A phenylalanine set in a loop was the most distinctive residue of the site on the target, a Rhizobium protein containing a BPT7 single-stranded DNA-binding domain. A script made replacements in a 73-residue minibinder, always starting from the best design so far, termed the working design. All complexes were modeled, so structures and binding outcomes alike were predictions rather than measurements.

Target sequence: MADKKKRVEAVKITTPRAPAVFPKLDFAAPDYGTDAYPIEGGAFSIQVRLTKDDPQVAALLAKIEKVMEVSEAEAVEKFKALPVATRKKLGMEAPKRMEFYTTEYDEQEEETGTILLKFKMKHSGTTDKGKDWKRYPQLIDARLQKLKKGTAIWGGSTVRVSGGAVPFWVAGQAAFGVSLLLEGVQVIELVSAGGRSAADMGFTEEEGGYDGSDGFTEEDTDDQNEPDGDTSGDEPEGSDDF

Starting binder: MDIFEKYGLSPEEAERFRRLMRRLSFDEERQHALLEIYKKKGYTAEEAVRELARKYEGQPEAEALLRFAEKLR

Structure prediction before any mutation:
Amino acid sequence: MADKKKRVEAVKITTPRAPAVFPKLDFAAPDYGTDAYPIEGGAFSIQVRLTKDDPQVAALLAKIEKVMEVSEAEAVEKFKALPVATRKKLGMEAPKRMEFYTTEYDEQEEETGTILLKFKMKHSGTTDKGKDWKRYPQLIDARLQKLKKGTAIWGGSTVRVSGGAVPFWVAGQAAFGVSLLLEGVQVIELVSAGGRSAADMGFTEEEGGYDGSDGFTEEDTDDQNEPDGDTSGDEPEGSDDF
Amino acid sequence: MDIFEKYGLSPEEAERFRRLMRRLSFDEERQHALLEIYKKKGYTAEEAVRELARKYEGQPEAEALLRFAEKLR
């Protein structure tokens, strides 16, 4: 992955409806990690909780597993190409599979029957020619309209996630797997400020305020790549929570 | 280097946090966030989980983390 290979063609996937877990989708607050584990360029991410017995989930996992088979086949060849000293230091006779989902456990450390899939995208970087870039996930509602800028999507929201599955290899660990690249999130039922879904809170909310209706939001979501955090300098609007 | 060595945890601390993180089903980012809080602030495990929950104040994840932290008292 460190050399000038062509871009790997991602296998496009879309999840069934599922609860969001730990969504990090606030455009004003990308995840930059910790001091000991920084995330260069920041990231957006979301996990979805999926029920293993669901036939739609089984079909999705099977599709991702086909990408894992490609990753494994490539890893076998990359492992053979590792320097002998590297293989000896690792103490391994074959490449290591890294699973693409997390199994959930209860308090008795028994499986709950659910798994978590994590989708992640890099927020920013610099091209080989030195041009800075930024990107954001597509956020849409149940009717495929863009969400209003600044809508907070909290865990427990019912979503579908669209993205791409690509193989990866970590030479230093002789490990292979599949990355799930985040492209977009469709919010079916929003959980946001106030701790309940919009449906549960219909008549207790102030009113439909800004719901993505026309005219007010001047910054187009496609063009909200602001100039590089330029002047005006103080806290961007994204610091307000909803 | 495994994540617990990266943050300088003793073997006893590492075992405790490994079990805790499994029960919370934490992904790598939450694991790093929790350990950074724990080591930088000298918190107990309970206090670190409570501080992590503040990042999700008002959200269902914060409520779940706070309920879990109560079991650590």

## Step 1: positions 6, 40 and 56

With Lys6Met, Lys40Ser and Tyr56His, predicted recognition of the target deteriorated sharply. Binder Lys6 had touched target Ala36, Lys40 had formed a salt bridge with target Asp35, and Tyr56 had rested against target Phe22. Serine could not supply that charge pairing, but the variant had no reliable pose to confirm a cause.

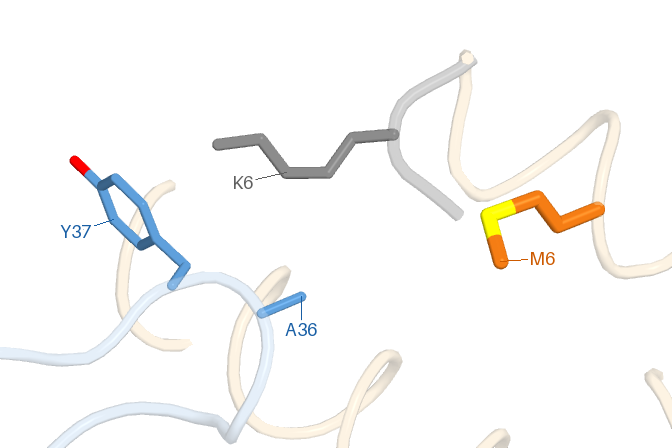
Lys6Met overlaid on the earlier pose near target Ala36 and Tyr37, with the old side chain gray, the new one orange and target residues blue. Throughout, dashed lines are the polar contacts of just the one model drawn; a bond that most other predictions lack is treated as absent in the text.

## Step 2: positions 25, 27 and 59

For Ser25Val, Asp27His and Gln59Pro, the binding outlook was strongly negative in the model. The original residues had met target Glu104, Lys118 and Trp154, respectively, and no dependable placement emerged without them. Removing the negative charge that paired with target Lys118 may have contributed.

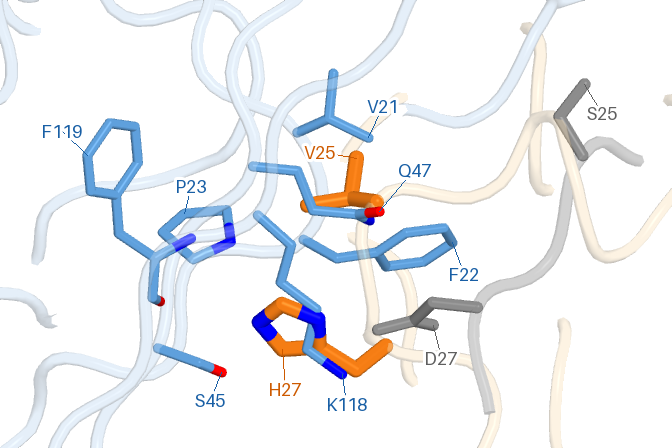
Ser25Val and Asp27His overlaid on the earlier pose near target Phe22, Gln47 and Lys118.

## Step 3: positions 23, 29 and 32

With Arg23Val, Glu29Ser and His32Gln, the binder was predicted to grip the target better, and this became the working design. Binder Ser29 hydrogen-bonded to target Lys118, replacing salt bridges to Lys118 and Lys120. Binder Val23, like the arginine, only grazed the target loop around Glu107.

Binder Gln32 kept the contact with target Tyr37, which binder Ile3 and Tyr7 now joined. Fuller coverage of that ring may have helped, although no replacement was isolated.

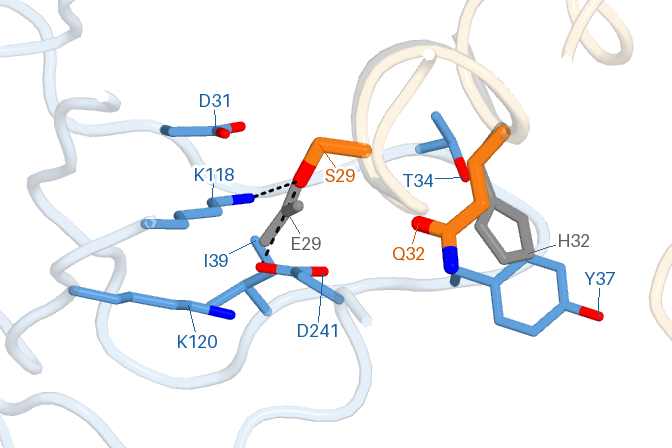
Glu29Ser and His32Gln with target Tyr37, Lys118 and Lys120.

## Step 4: positions 11, 29 and 59

Pro11Glu, Ser29Glu and Gln59Arg together fell far below the working design in predicted binding, leaving the pose uncertain. Binder Pro11 had made no lasting contact, and glutamate at 29 had been accommodated at the start. Suspicion therefore fell on the longer, charged arginine beside target Trp154, or on a change within the binder.

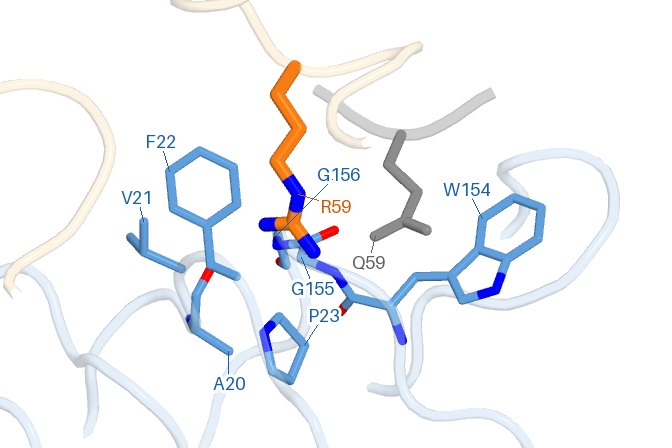
Gln59Arg overlaid on the earlier pose near target Trp154 and Gly155.

## Step 5: positions 30, 32 and 58

After Arg30Leu, Gln32Ile and Gly58Trp, predicted affinity worsened greatly. Binder Leu30 still met target Phe22, Ile32 added target Thr34, and Trp58 lay against target Trp154. However, binder Ile3 and Lys6 lost hold of target Tyr37, suggesting that the new hydrophobic contacts came at the first helix's expense.

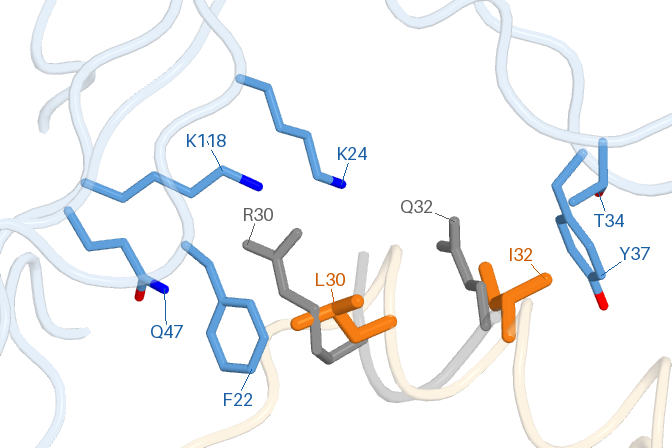
Arg30Leu and Gln32Ile with target Phe22, Thr34 and Tyr37.

## Step 6: positions 7, 26 and 28

In simulations, the Tyr7Phe, Phe26Glu and Glu28Asp variant bound far less favorably and could not be placed reliably. Binder Tyr7 had hydrogen-bonded to target Thr34, which a phenylalanine side chain cannot do, while Glu28 had no persistent partner. Exchanging binder Phe26 for a charge beside target Phe22 was plausibly costly.

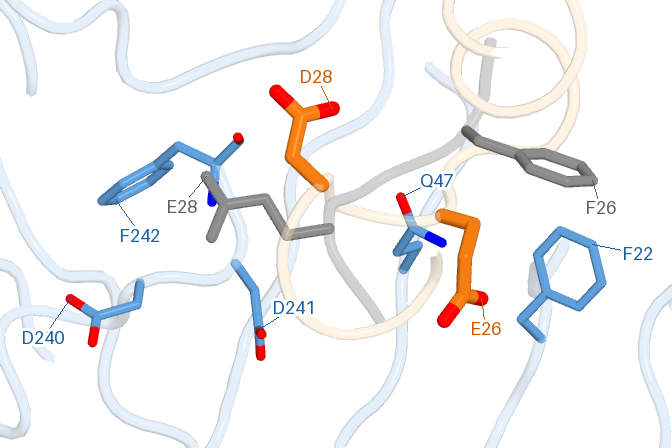
Glu28Asp and Phe26Glu overlaid on the earlier pose near target Phe22 and Gln47.

## Step 7: positions 6, 40 and 58

Once Lys6Glu, Lys40Tyr and Gly58Glu were made, modeled recognition declined steeply, with no trustworthy pose. The replacements removed the salt bridge to target Asp35 and put an acid against target Ala36 and Tyr37. Binder Gly58 had only brushed target Trp154, but may have given its own loop useful flexibility.

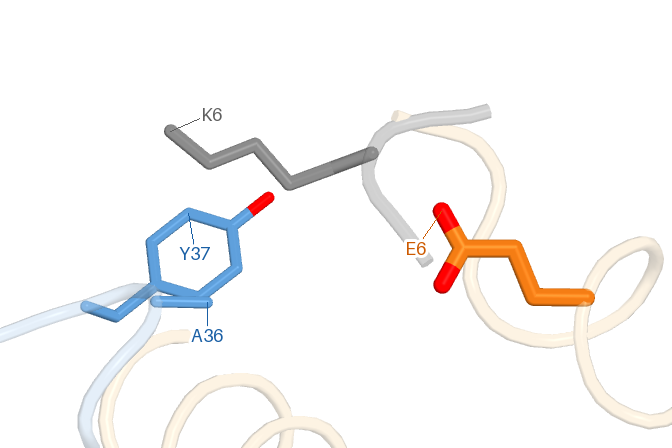
Lys6Glu overlaid on the earlier pose near target Ala36 and Tyr37.

## Step 8: positions 7, 26 and 36

The predicted outlook for Tyr7Leu, Phe26Asn and Glu36Arg was much poorer. Binder Arg36 might have relieved the repulsion between binder Glu36 and target Asp35, but no credible pose showed this. Losing the rings that faced target Tyr37 and Phe22 may have outweighed any benefit.

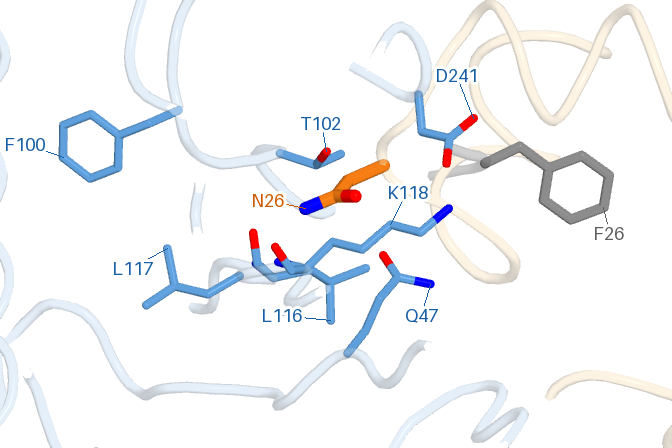
Phe26Asn overlaid on the earlier pose near target Gln47, Leu116 and Lys118.

## Step 9: positions 6, 30 and 32

Carrying Lys6Arg, Arg30Glu and Gln32Glu, the binder had a much weaker predicted grip. Binder Glu30 gained a salt bridge to target Lys24, and Glu32 stayed against target Tyr37. Binder Arg6 scarcely reached that ring, however, and Ile3 left it, while Tyr7 lost target Thr34 and Ala36. The first helix appeared to have loosened.

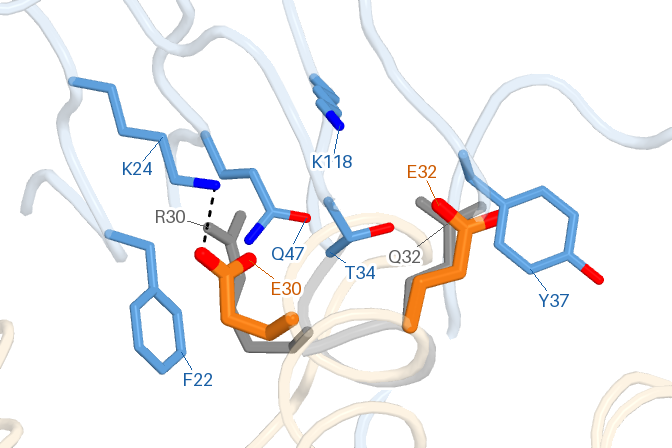
Arg30Glu and Gln32Glu with target Phe22, Lys24 and Tyr37.

## Step 10: positions 23, 28 and 71

The set Val23Ile, Glu28Ile and Lys71Ile underperformed the working design in predicted binding. Binder Ile23 reached target Glu109, and position 28 still lacked a stable partner. Binder Ile71 touched target Glu107 but could not reproduce the lysine's salt bridge, a possible source of the decline.

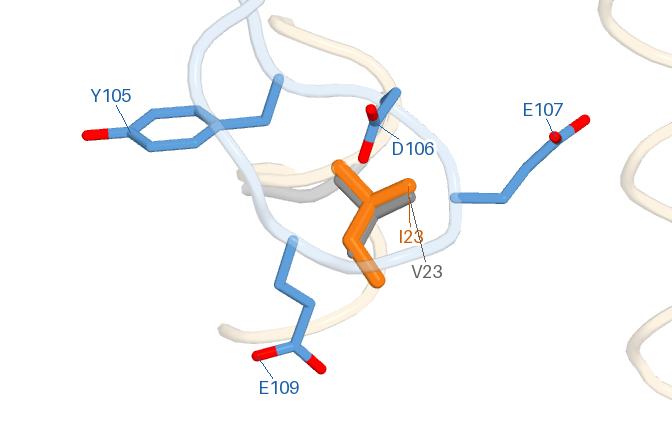
Val23Ile with target Tyr105, Glu107 and Glu109.

## Step 11: positions 40, 59 and 61

Following Lys40Tyr, Gln59Val and Glu61Ile, computed affinity dropped markedly and the pose was unresolved. The salt bridge to target Asp35 was no longer possible, and valine offered less reach toward target Trp154. Binder Glu61 had hydrogen-bonded to the backbone of target Phe22, a role unavailable to isoleucine's side chain.

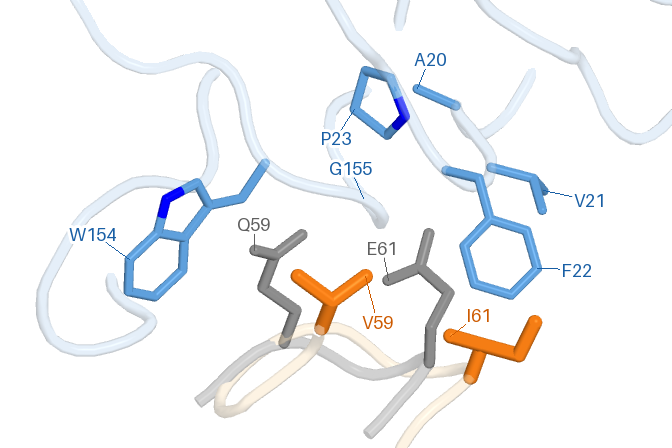
Glu61Ile and Gln59Val overlaid on the earlier pose near target Phe22, Trp154 and Gly155.

## Step 12: positions 30, 40 and 56

In the modeled complex, the Arg30Tyr, Lys40His and Tyr56Phe variant bound much less favorably. Binder Tyr30 and Phe56 both retained contact with target Phe22, but His40 failed to engage target Asp35. Binder Lys6 and Tyr7 also lost interactions with target Ala36 and Thr34, implicating a weaker hold on that loop.

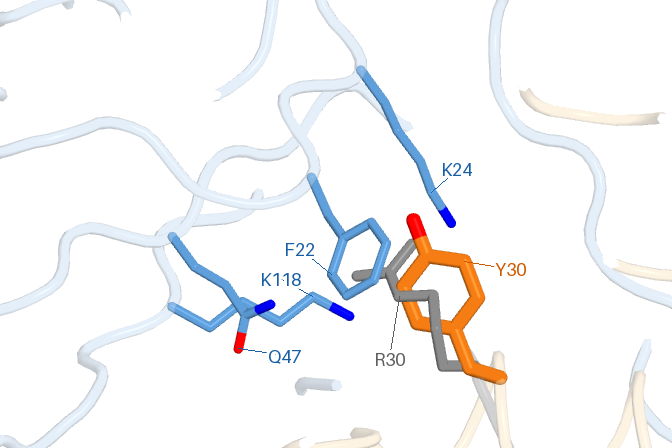
Arg30Tyr with target Phe22, Lys24 and Lys118.

## Step 13: positions 36, 57 and 59

With Glu36Asp, Glu57Ala and Gln59Leu, predicted recognition deteriorated severely. Binder Glu36 had hydrogen-bonded to the backbone of target Asp35, perhaps beyond an aspartate's reach. Binder Gln59 and, marginally, Glu57 had touched target Trp154. Without a reliable pose, the cause remained open.

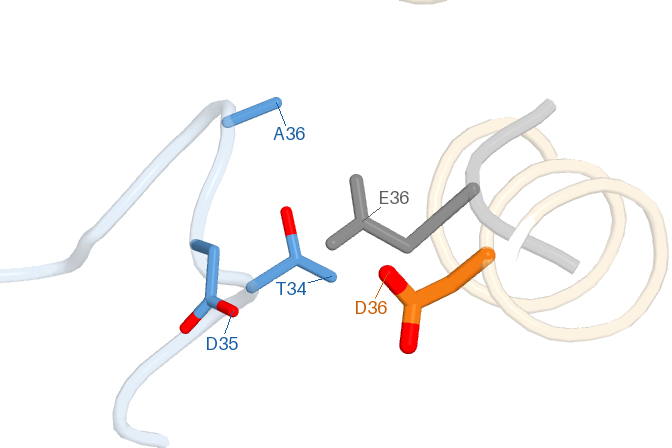
Glu36Asp with target Thr34, Asp35 and Ala36.

## Step 14: positions 19, 27 and 29

For Arg19Val, Asp27Tyr and Ser29Asn, the computed binding outlook was strongly negative, and placement was uncertain. Binder Ser29 had hydrogen-bonded to target Lys118, as asparagine might also do. The likelier cost lay in removing salt bridges from binder Arg19 to target Glu109 and binder Asp27 to target Lys118.

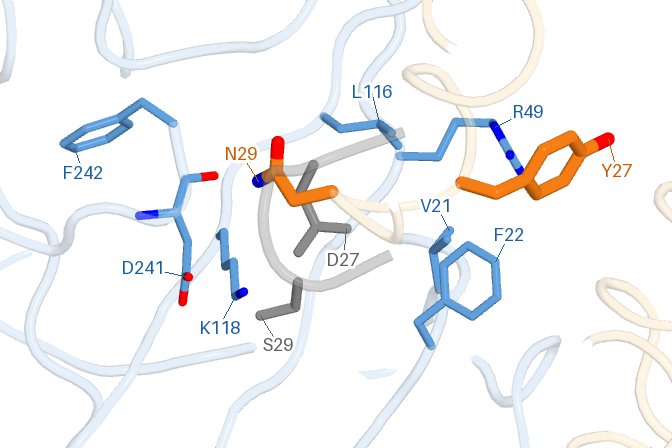
Asp27Tyr and Ser29Asn overlaid on the earlier pose near target Phe22, Leu116 and Lys118.

## Step 15: positions 6, 23 and 30

With Lys6Glu, Val23Ile and Arg30Thr, the binder was predicted to grip far worse. Binder Glu6 hydrogen-bonded to target Tyr37, Ile23 met target Glu107, and Thr30 hydrogen-bonded to target Lys24. Against these gains, position 6 lost target Ala36 and binder Tyr7 lost its bond to target Thr34. The contacts did not clearly explain so large a decline.

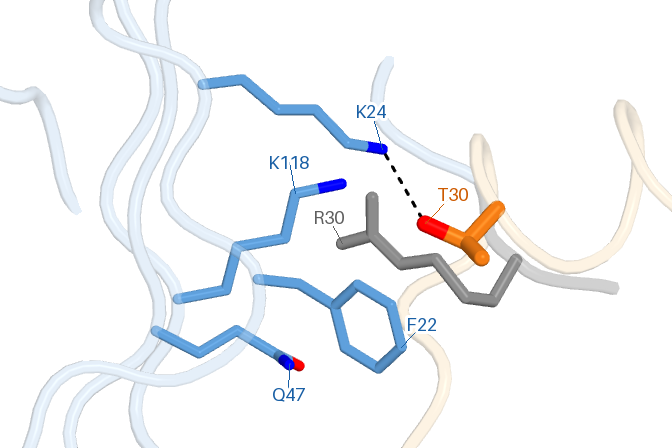
Arg30Thr with target Phe22, Lys24 and Lys118.

## Step 16: positions 6, 27 and 30

Lys6Arg, Asp27Glu and Arg30Glu left predicted binding far below that of the working design. Binder Glu27 kept the salt bridge to target Lys118, both new glutamates paired with target Lys24, and Arg6 bonded to the backbone of target Ala36. Binder Tyr7 and Ser29 lost hydrogen bonds to target Thr34 and Lys118. Better charge matching evidently did not suffice.

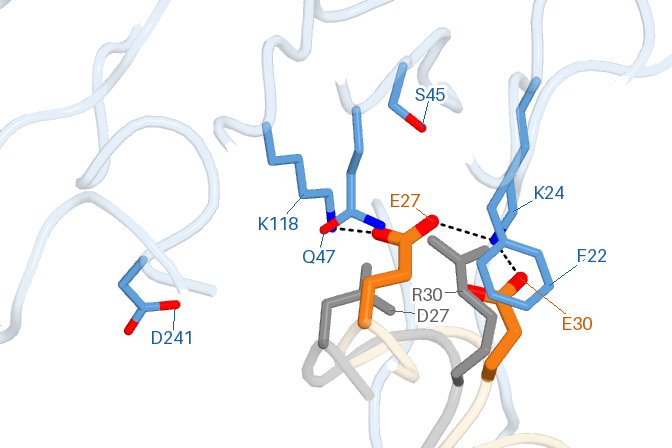
Asp27Glu and Arg30Glu with target Lys24, Gln47 and Lys118.

## Step 17: positions 23, 29 and 65

After Val23Ile, Ser29Glu and Leu65Met, predicted affinity improved, and the replacements were kept. Binder Glu29 restored salt bridges to target Lys118 and Lys120, despite lying near target Asp31, and Ile23 settled against target Glu107. Binder Met65 reached target Phe22, which the leucine had not steadily contacted.

The flexible, nonpolar methionine plausibly suited that ring. However, it was never tested alone, and the other replacements had each appeared in less favorable sets.

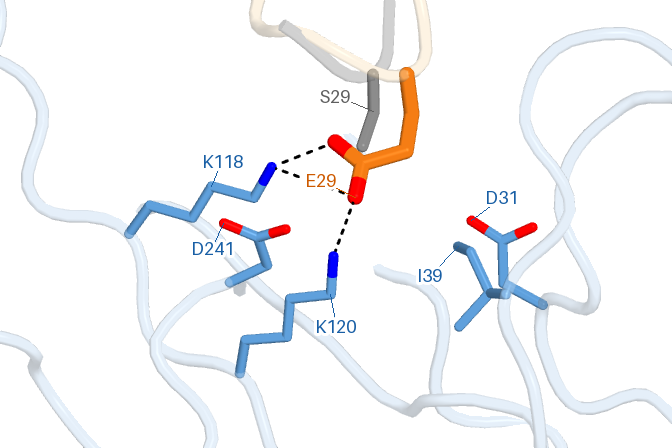
Ser29Glu with target Asp31, Lys118 and Lys120.

## The resulting design

The design from step 17 was the best overall, with a confidently modeled interface and far better predicted binding than the start. Its net replacements were Arg23Ile, His32Gln and Leu65Met.

Final binder: MDIFEKYGLSPEEAERFRRLMRILSFDEERQQALLEIYKKKGYTAEEAVRELARKYEGQPEAEAMLRFAEKLR

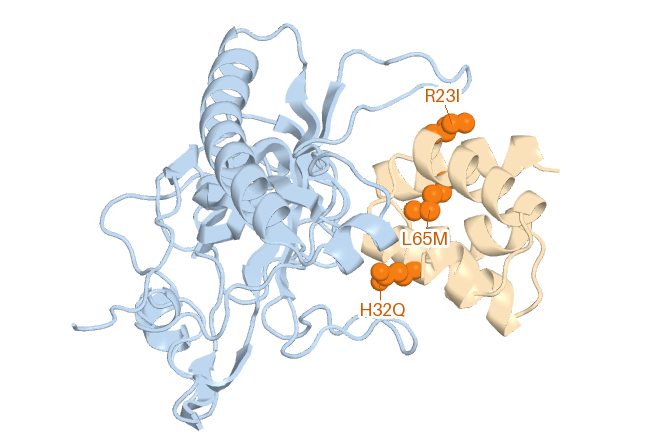
The final complex, with the target pale blue, the binder pale orange and side chains differing from the start as orange spheres.

## What the predictions favored

The predictions favored surrounding target Phe22 with aromatic rings and long side chains: binder Phe26, Arg30, Tyr56 and Met65, with Glu61 bonding to its backbone. Target Tyr37 was covered by binder Ile3, Lys6, Tyr7 and Gln32, and target Trp154 was met by binder Gln59.

Charge pairing completed the interface. Binder Asp27 and Glu29 faced target Lys118, with Glu29 also reaching Lys120, although serine at 29 was tolerated. Binder Lys40, Lys71 and Arg22 paired with target Asp35, Glu107 and Glu109, respectively, and a nonpolar residue suited binder position 23.

The predictions disfavored stripping the charge from binder positions 27, 40 or 71, removing the rings at 7 and 26, and replacing Lys6, Arg30 or Gln59. New bonds to target Lys24 never rescued a variant. Because replacements always came in groups, these preferences remained inferences about individual positions.